The target is Cmr5, an archaeal protein associated with the CRISPR type III-B/RAMP module: MKEVQAALKFREKLGIKGDEAAGLSRKAKRMFSMTLTEGAISSFLFAYSKAKNENVKKLLSNYEEYKNLEKEEGEWGLIAAFLIKEALSDMKLDGDLVNLMNKLHEKDVRMKVERATLRYLEALGKVLDAYS

The starting design is a 64-residue minibinder: SLRERLVRSGLPFAKHLPGLSPEQIAKLEAARAEDAGMSPEEAAEVRREVIRRVREQRAAEAAS

This is the structural model for those sequences.
């Protein structure tokens, strides 16, 4: 499963384990639930409101920058950047919130983003749980 | 109400999305309203109210 492979690669690269993995897994599951019940516009806006726009863009370039951020900002930023890089790779997004939202107002795009987001968040949560 | 809840949720996002016009924010909120099962008429009302409130919020912030 490419989603599981992406989540394993992400976890391995950052060495995330123990309490940090458990915390990040809880956030991934929270975003999964929000995406399922409220849709991708709501869930990405929430993640960006926690992470801040510039941090998501920074983390998209280099995940390790999360170590230089406040915990909440870094964790939500990692989740958003992971989704943009892996789940939404075909869209070639630059991580800017305005550019993302301009694509999400189109229903066909929004539905595809929602499906991909759900699949990758489920894989991320399970992989992180295995290392918590 | 669902409509009022969606309109209220859009106002915090205006603070986090300064690069979007009130019309663009309202379009996103109308899309959320449709996803939540609101009628086209209800989604149009959400769009109009969000435009009004975002403009008011930004004008108030500019005056402070």
């Amino acid at each position: 499963m490419k989603e599981v492979q992406a989540a394993l690669k992400f976890r391995e690269k950052l060495g995330i384990k123990g309490d940090e993995a458990a915390g990040l897994s809880r956030k991934a599951k929270r975003m999964f639930s929000m995406t399922l019940t409220e849709g991708a516009i709501s869930s990405f806006l929430f993640a960006y409101s926690k992470a801040k726009n510039e941090n998501v863009k920074k983390l998209l370039s280099n995940y390790e920058e999360y170590k230089n951020l406040e915990k909440e900002e870094g964790e939500w930023g990692l989740i958003a950047a992971f989704l943009i890089k892996e789940a939404l790779s075909d869209m070639k997004l630059d991580g800017d919130l305005v550019n993302l939202m301009n694509k999400l107002h189109e229903k066909d795009v929004r539905m595809k983003v929602e499906r991909a987001t759900l699949r990758y968040l489920e894989a991320l949560g399970k992989v992180l749980d295995a290392y918590s | 109400s669902l409509r009022e809840r969606l309109v209220r949720s859009g106002l915090p996002f205006a603070k986090h999305l300064p690069g979007l016009s009130p019309e663009q924010i309202a379009k996103l909120e109308a899309a959320r309203a449709e996803d939540a099962g609101m009628s086209p008429e209800e989604a149009a009302e959400v769009r109009r109210e969000v435009i009004r409130r975002v403009r008011e919020q930004r004008a108030a912030e500019a005056a402070s």

The site lies on the target's helices. Ile41, Leu45, Phe46, Tyr48, Leu97, Val98 and Met101 supply hydrophobic surface, Ser42, Ser49 and His105 offer polar groups, and the charged residues include Glu38 and Arg110. All structures and outcomes here are computed, so the rankings reflect predicted interfaces rather than measured affinities.

D35E, in the binder's second helix, scores below the starting design. The mutation keeps the charge and adds a methylene, but neither design docks reliably, so contacts cannot explain the difference.

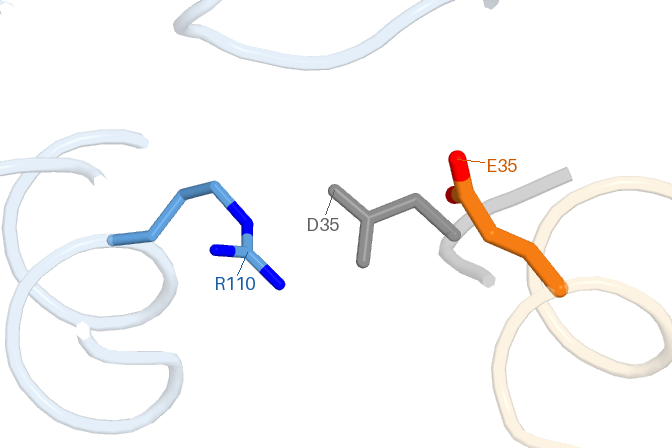
D35E near target Arg110, with the old side chain in gray, the new one in orange and the target in blue. Each close-up shows one of several predicted models, with close polar atoms joined by dashes; a bond that most other predictions lack is treated as absent in the text.

L28G, in the same helix, also scores below the start. Glycine removes a hydrophobic side chain and tends to destabilize helices, though again there is no dependable complex to interpret.

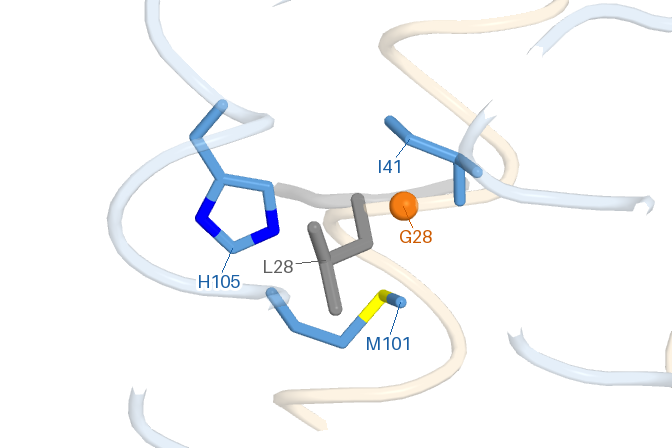
L28G with target Ile41, Met101 and His105.

P12F+R32N scores far above the start and becomes the running best. The binder now adopts a defined pose: Phe12, in its first helix, rests against target Phe46, while Asn32, in its second, lies against target Ile41 and hydrogen-bonds to Ser42. Both an aromatic contact and a compact polar group plausibly suit this surface, but the mutations arrive together and neither can take sole credit.

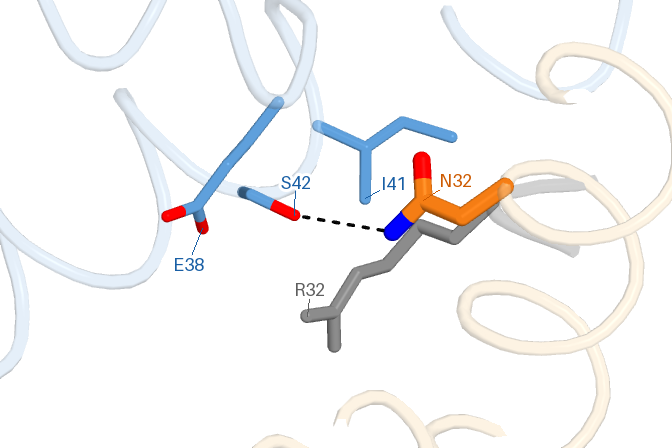
R32N with target Glu38, Ile41 and Ser42.

With F13H, the design scores far below the running best. Phe13, in the binder's first helix, covers target Ser42, Leu45 and Phe46, whereas the histidine variant cannot be placed with confidence. The smaller, more polar ring is probably a poor match for this largely hydrophobic patch.

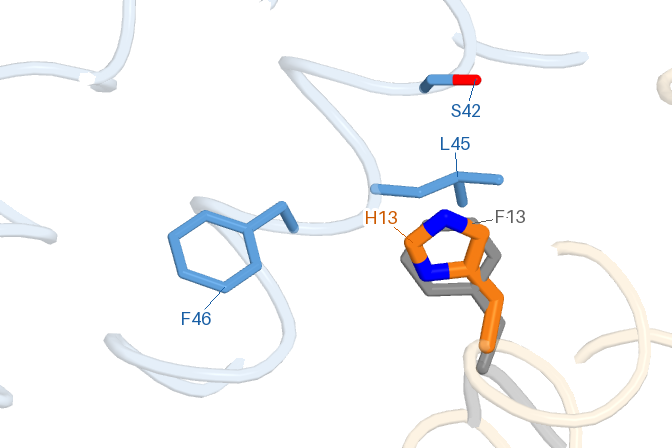
F13H with target Ser42, Leu45 and Phe46.

L17R lands far below the running best. From the loop between the binder's first two helices, Leu17 nestles among target Leu45, Tyr48, Ser49 and Leu97. With arginine the docking becomes uncertain, presumably because a long, charged side chain is costly to bury there.

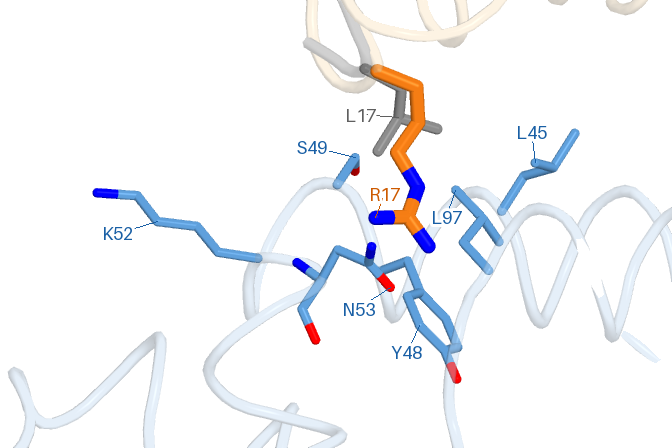
L17R, overlaid on the earlier design's pose, with target Leu45, Tyr48, Ser49 and Leu97.

The N32Q variant scores far below the running best. Glutamine keeps both the packing against target Ile41 and the hydrogen bond to Ser42, so the local contacts do not explain the drop. Elsewhere, binder Phe12 trades target Phe46 for Ser49, and binder Leu20 picks up target Val98, suggesting that the extra methylene nudges the wider interface.

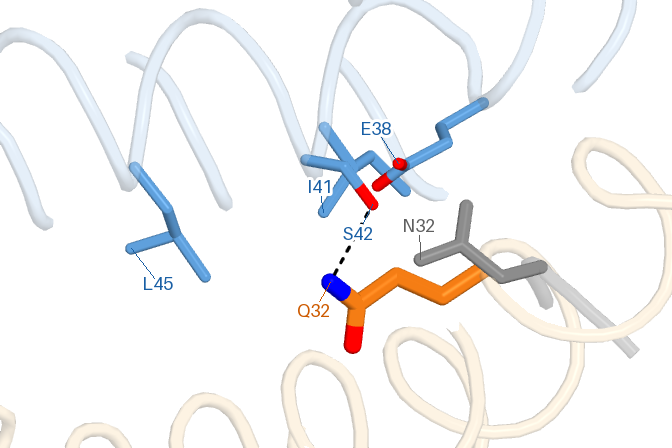
N32Q with target Glu38, Ile41, Ser42 and Leu45.

L17N+D35H comes in far below the running best. Binder Asn17 hydrogen-bonds to target Ser49 and still meets Leu97, but gives up leucine's packing against Leu45 and Tyr48. The salt bridge from binder Asp35 to target Arg110 goes too, with histidine only grazing target Glu114. Binder Leu28 also loses target His105, and new contacts from binder Phe12 and Leu20 evidently do not compensate. Either mutation could be responsible.

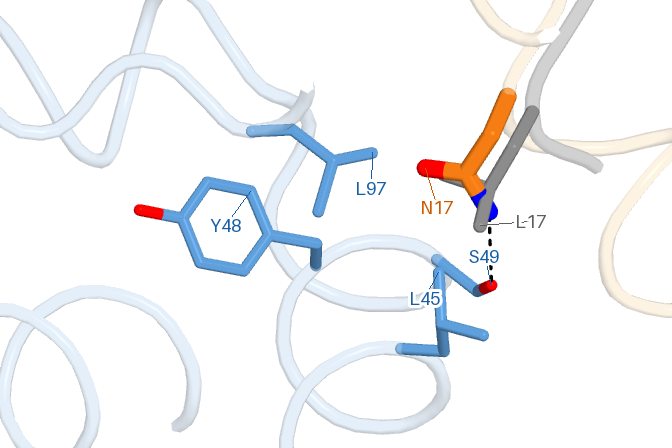
L17N with target Leu45, Tyr48, Ser49 and Leu97.

L17Y scores far below the running best. Tyrosine retains all of leucine's partners and adds hydrogen bonds to the backbone of target Leu45 and Ser49. However, binder Phe12, Leu20 and Asn32 lose their packing against target Phe46, Leu97 and Ile41, respectively. The larger ring seems to fit only at the expense of the surrounding interface.

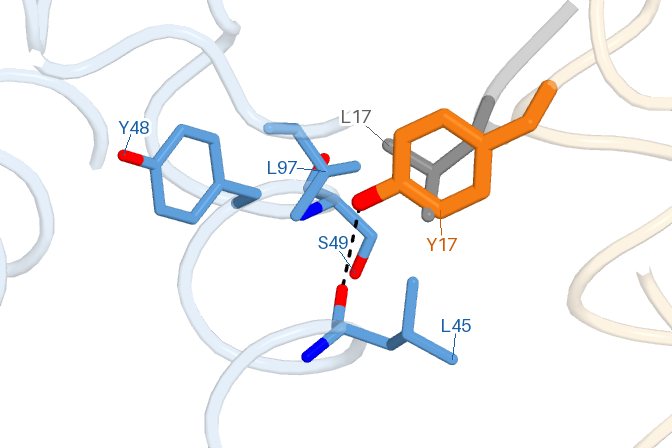
L17Y with target Leu45, Tyr48, Ser49 and Leu97.

D35P puts the design far below the running best. The salt bridge to target Arg110 disappears, proline finds no lasting partner, and the binder docks differently. Since proline can also distort the second helix, the lost charge may be only part of the cause.

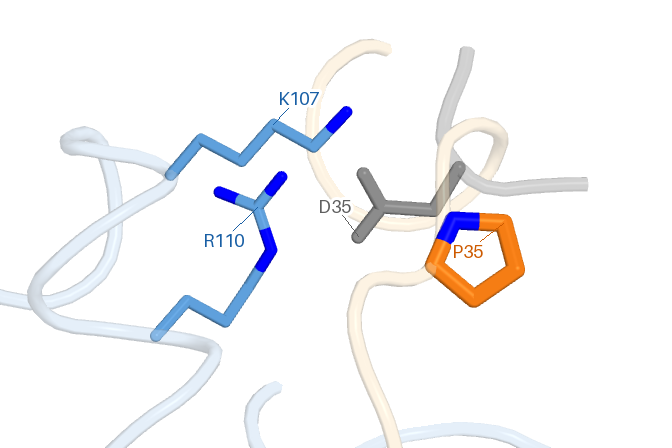
D35P with target Lys107 and Arg110.

Together, F12L+D35Y score far below the running best. The pair removes both the aromatic ring that meets target Phe46 and the carboxylate that pairs with target Arg110. No reliable binding mode remains, and the two effects cannot be separated.

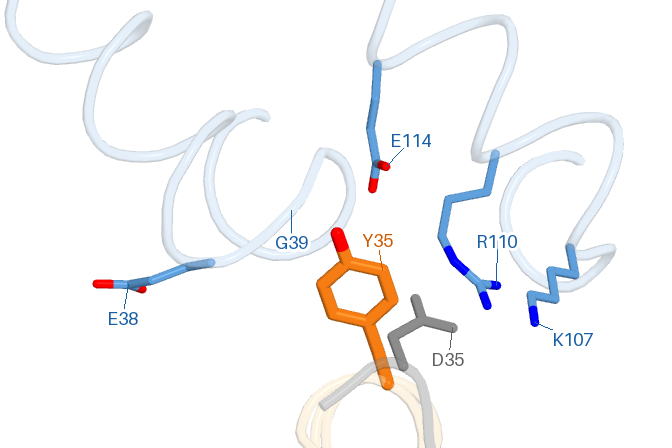
D35Y with target Glu38, Lys107, Arg110 and Glu114.

G19F falls far below the running best. Gly19, in the binder's loop, only brushes target Val98, whereas phenylalanine lies against target Met101 and His105 in an altered pose. The loop may need glycine's small size or backbone freedom to hold the earlier arrangement.

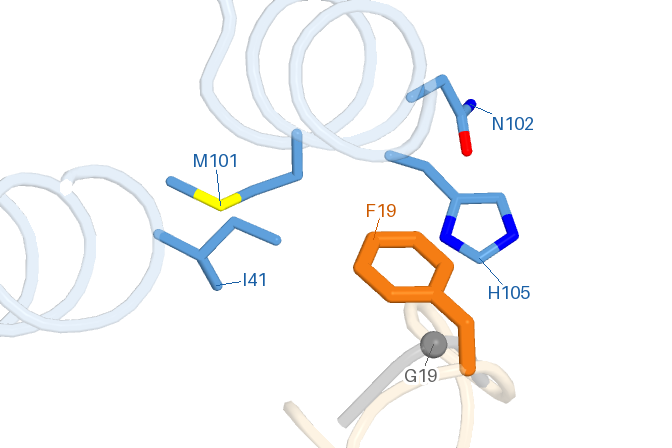
G19F, with the old binder overlaid on the new pose, beside target Ile41, Met101, Asn102 and His105.

F12Y scores above the running best and is carried forward. The ring still lies against target Phe46, and the side chain now also packs against target Ser49 and hydrogen-bonds to it. Tyrosine appears well suited to a spot where an aromatic surface adjoins a polar group.

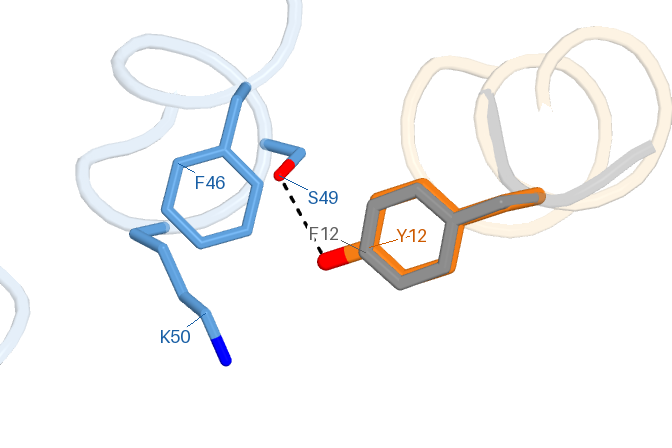
F12Y with target Phe46, Ser49 and Lys50.

With A31G, the score drops far below the new running best. Ala31, in the binder's second helix, lightly contacts target Ile41 and Arg110, and glycine keeps only the glancing contact with Arg110. Binder Phe13 picks up target Phe46, a contact missing in the running best, but binder Tyr12 stops packing against target Ser49. So little is lost locally that a less stable helix may be part of the explanation.

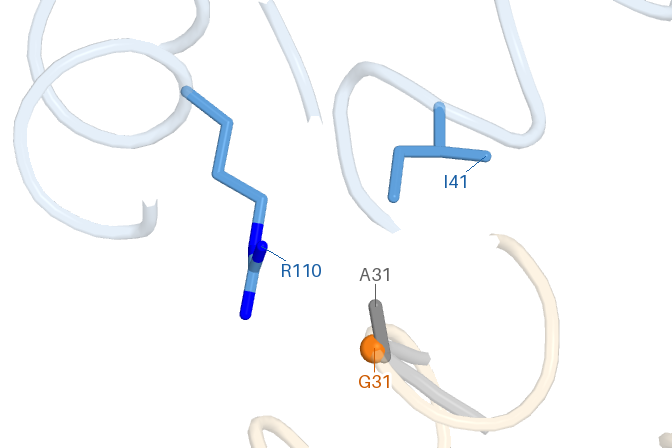
A31G with target Ile41 and Arg110.

F13D+L17K scores far below the running best. Binder Phe13 and Leu17 both bear on target Leu45, with the leucine also reaching Tyr48, Ser49 and Leu97. Making both charged leaves no convincing pose, consistent with the earlier single mutations at these positions.

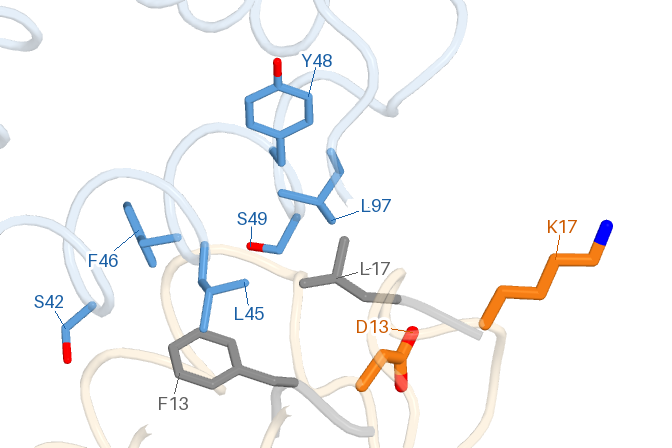
F13D+L17K, overlaid on the earlier design's pose, with target Ser42, Leu45, Phe46, Tyr48, Ser49 and Leu97.

A31H scores above the running best and replaces it. Where alanine hardly reaches the target, histidine packs against its Ile41, His105 and Arg110 and hydrogen-bonds to His105. Binder Phe13 also regains target Phe46. The imidazole probably fills spare room while offering a polar group to a partly polar neighborhood.

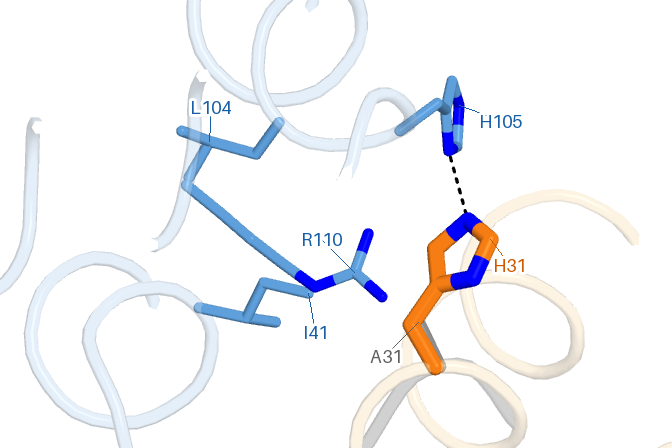
A31H with target Ile41, Leu104, His105 and Arg110.

The L17D+D35N variant ends up far below the running best. It puts a carboxylate where leucine meets target Leu45, Tyr48 and Leu97, and neutralizes the partner of target Arg110. The binder no longer settles into a clear position, and either change could account for that.

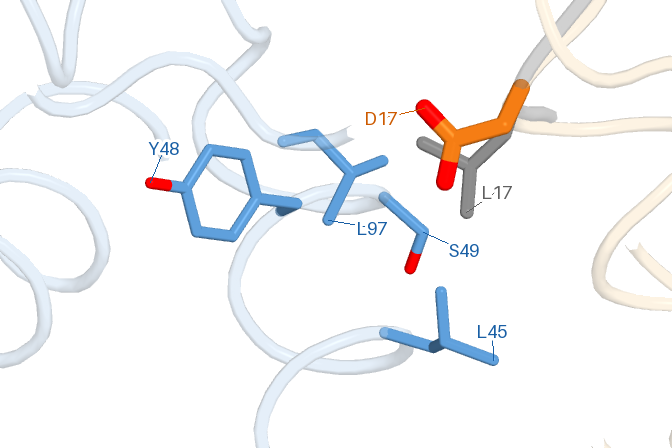
L17D, overlaid on the earlier design's pose, with target Leu45, Tyr48, Ser49 and Leu97.

H31D scores far below the running best. Histidine's contacts with target Ile41, His105 and Arg110 are gone. Rather than pairing with that arginine, aspartate sits against target Phe46 and close to the negative charge of target Glu38. Lost packing and repulsion are both likely contributors.

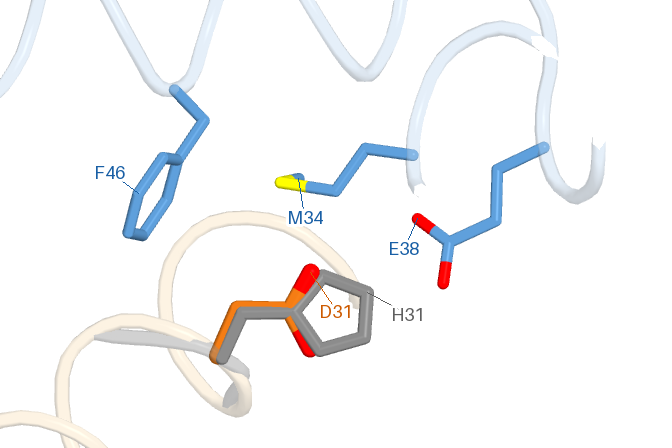
H31D, with the old binder overlaid on the new pose, beside target Met34, Glu38 and Phe46.

Y12W+G19S takes the score far below the running best. Tryptophan stays against target Phe46 but loses tyrosine's packing and hydrogen bond with Ser49, while serine gives up glycine's faint contact with target Val98. The cost could lie in the missing Ser49 interactions, a changed binder loop, or both.

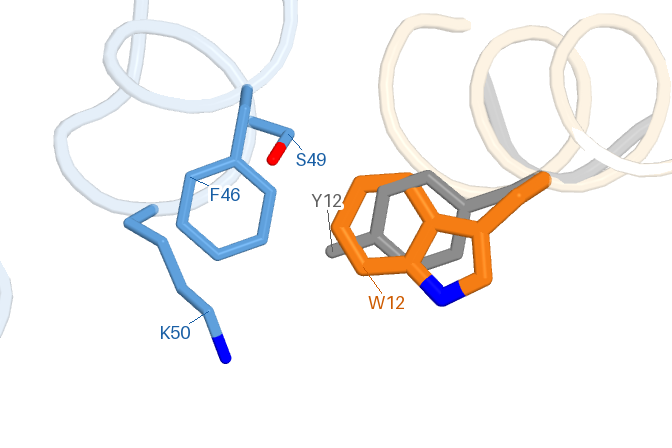
Y12W with target Phe46, Ser49 and Lys50.

The best design overall carries P12Y+A31H+R32N, scores far above the start and has a confidently predicted interface: SLRERLVRSGLYFAKHLPGLSPEQIAKLEAHNAEDAGMSPEEAAEVRREVIRRVREQRAAEAAS

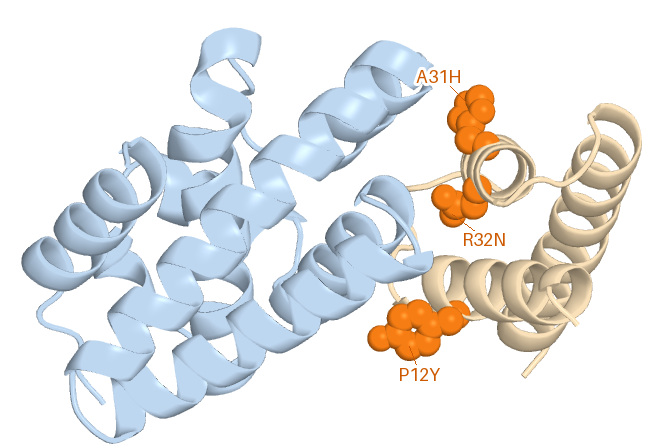
The final complex, with the target in pale blue, the binder in pale orange and the side chains that differ from the start as orange spheres.

Against Cmr5, the predictions favor a closely fitted hydrophobic center: binder Phe13 against target Leu45 and Phe46, and binder Leu17 among target Leu45, Tyr48 and Leu97. Around it they favor side chains that both pack and hydrogen-bond, namely binder Tyr12 at target Phe46 and Ser49, binder His31 at target Ile41, His105 and Arg110, and binder Asn32 at target Ile41 and Ser42. Binder Asp35 is best left paired with target Arg110. The model also has binder Arg5 in a salt bridge with target Glu38 and further packing from binder His16, Leu20, Lys27 and Leu28, though none of these is tested in a well-docked design.

The changes to avoid, by these predictions, are polar or charged residues at binder positions 13 and 17, a bulky ring at 17 or 19, glycine or aspartate at 31, the longer glutamine at 32, and proline at 35. New contacts appear to help when they leave the rest of the interface in place.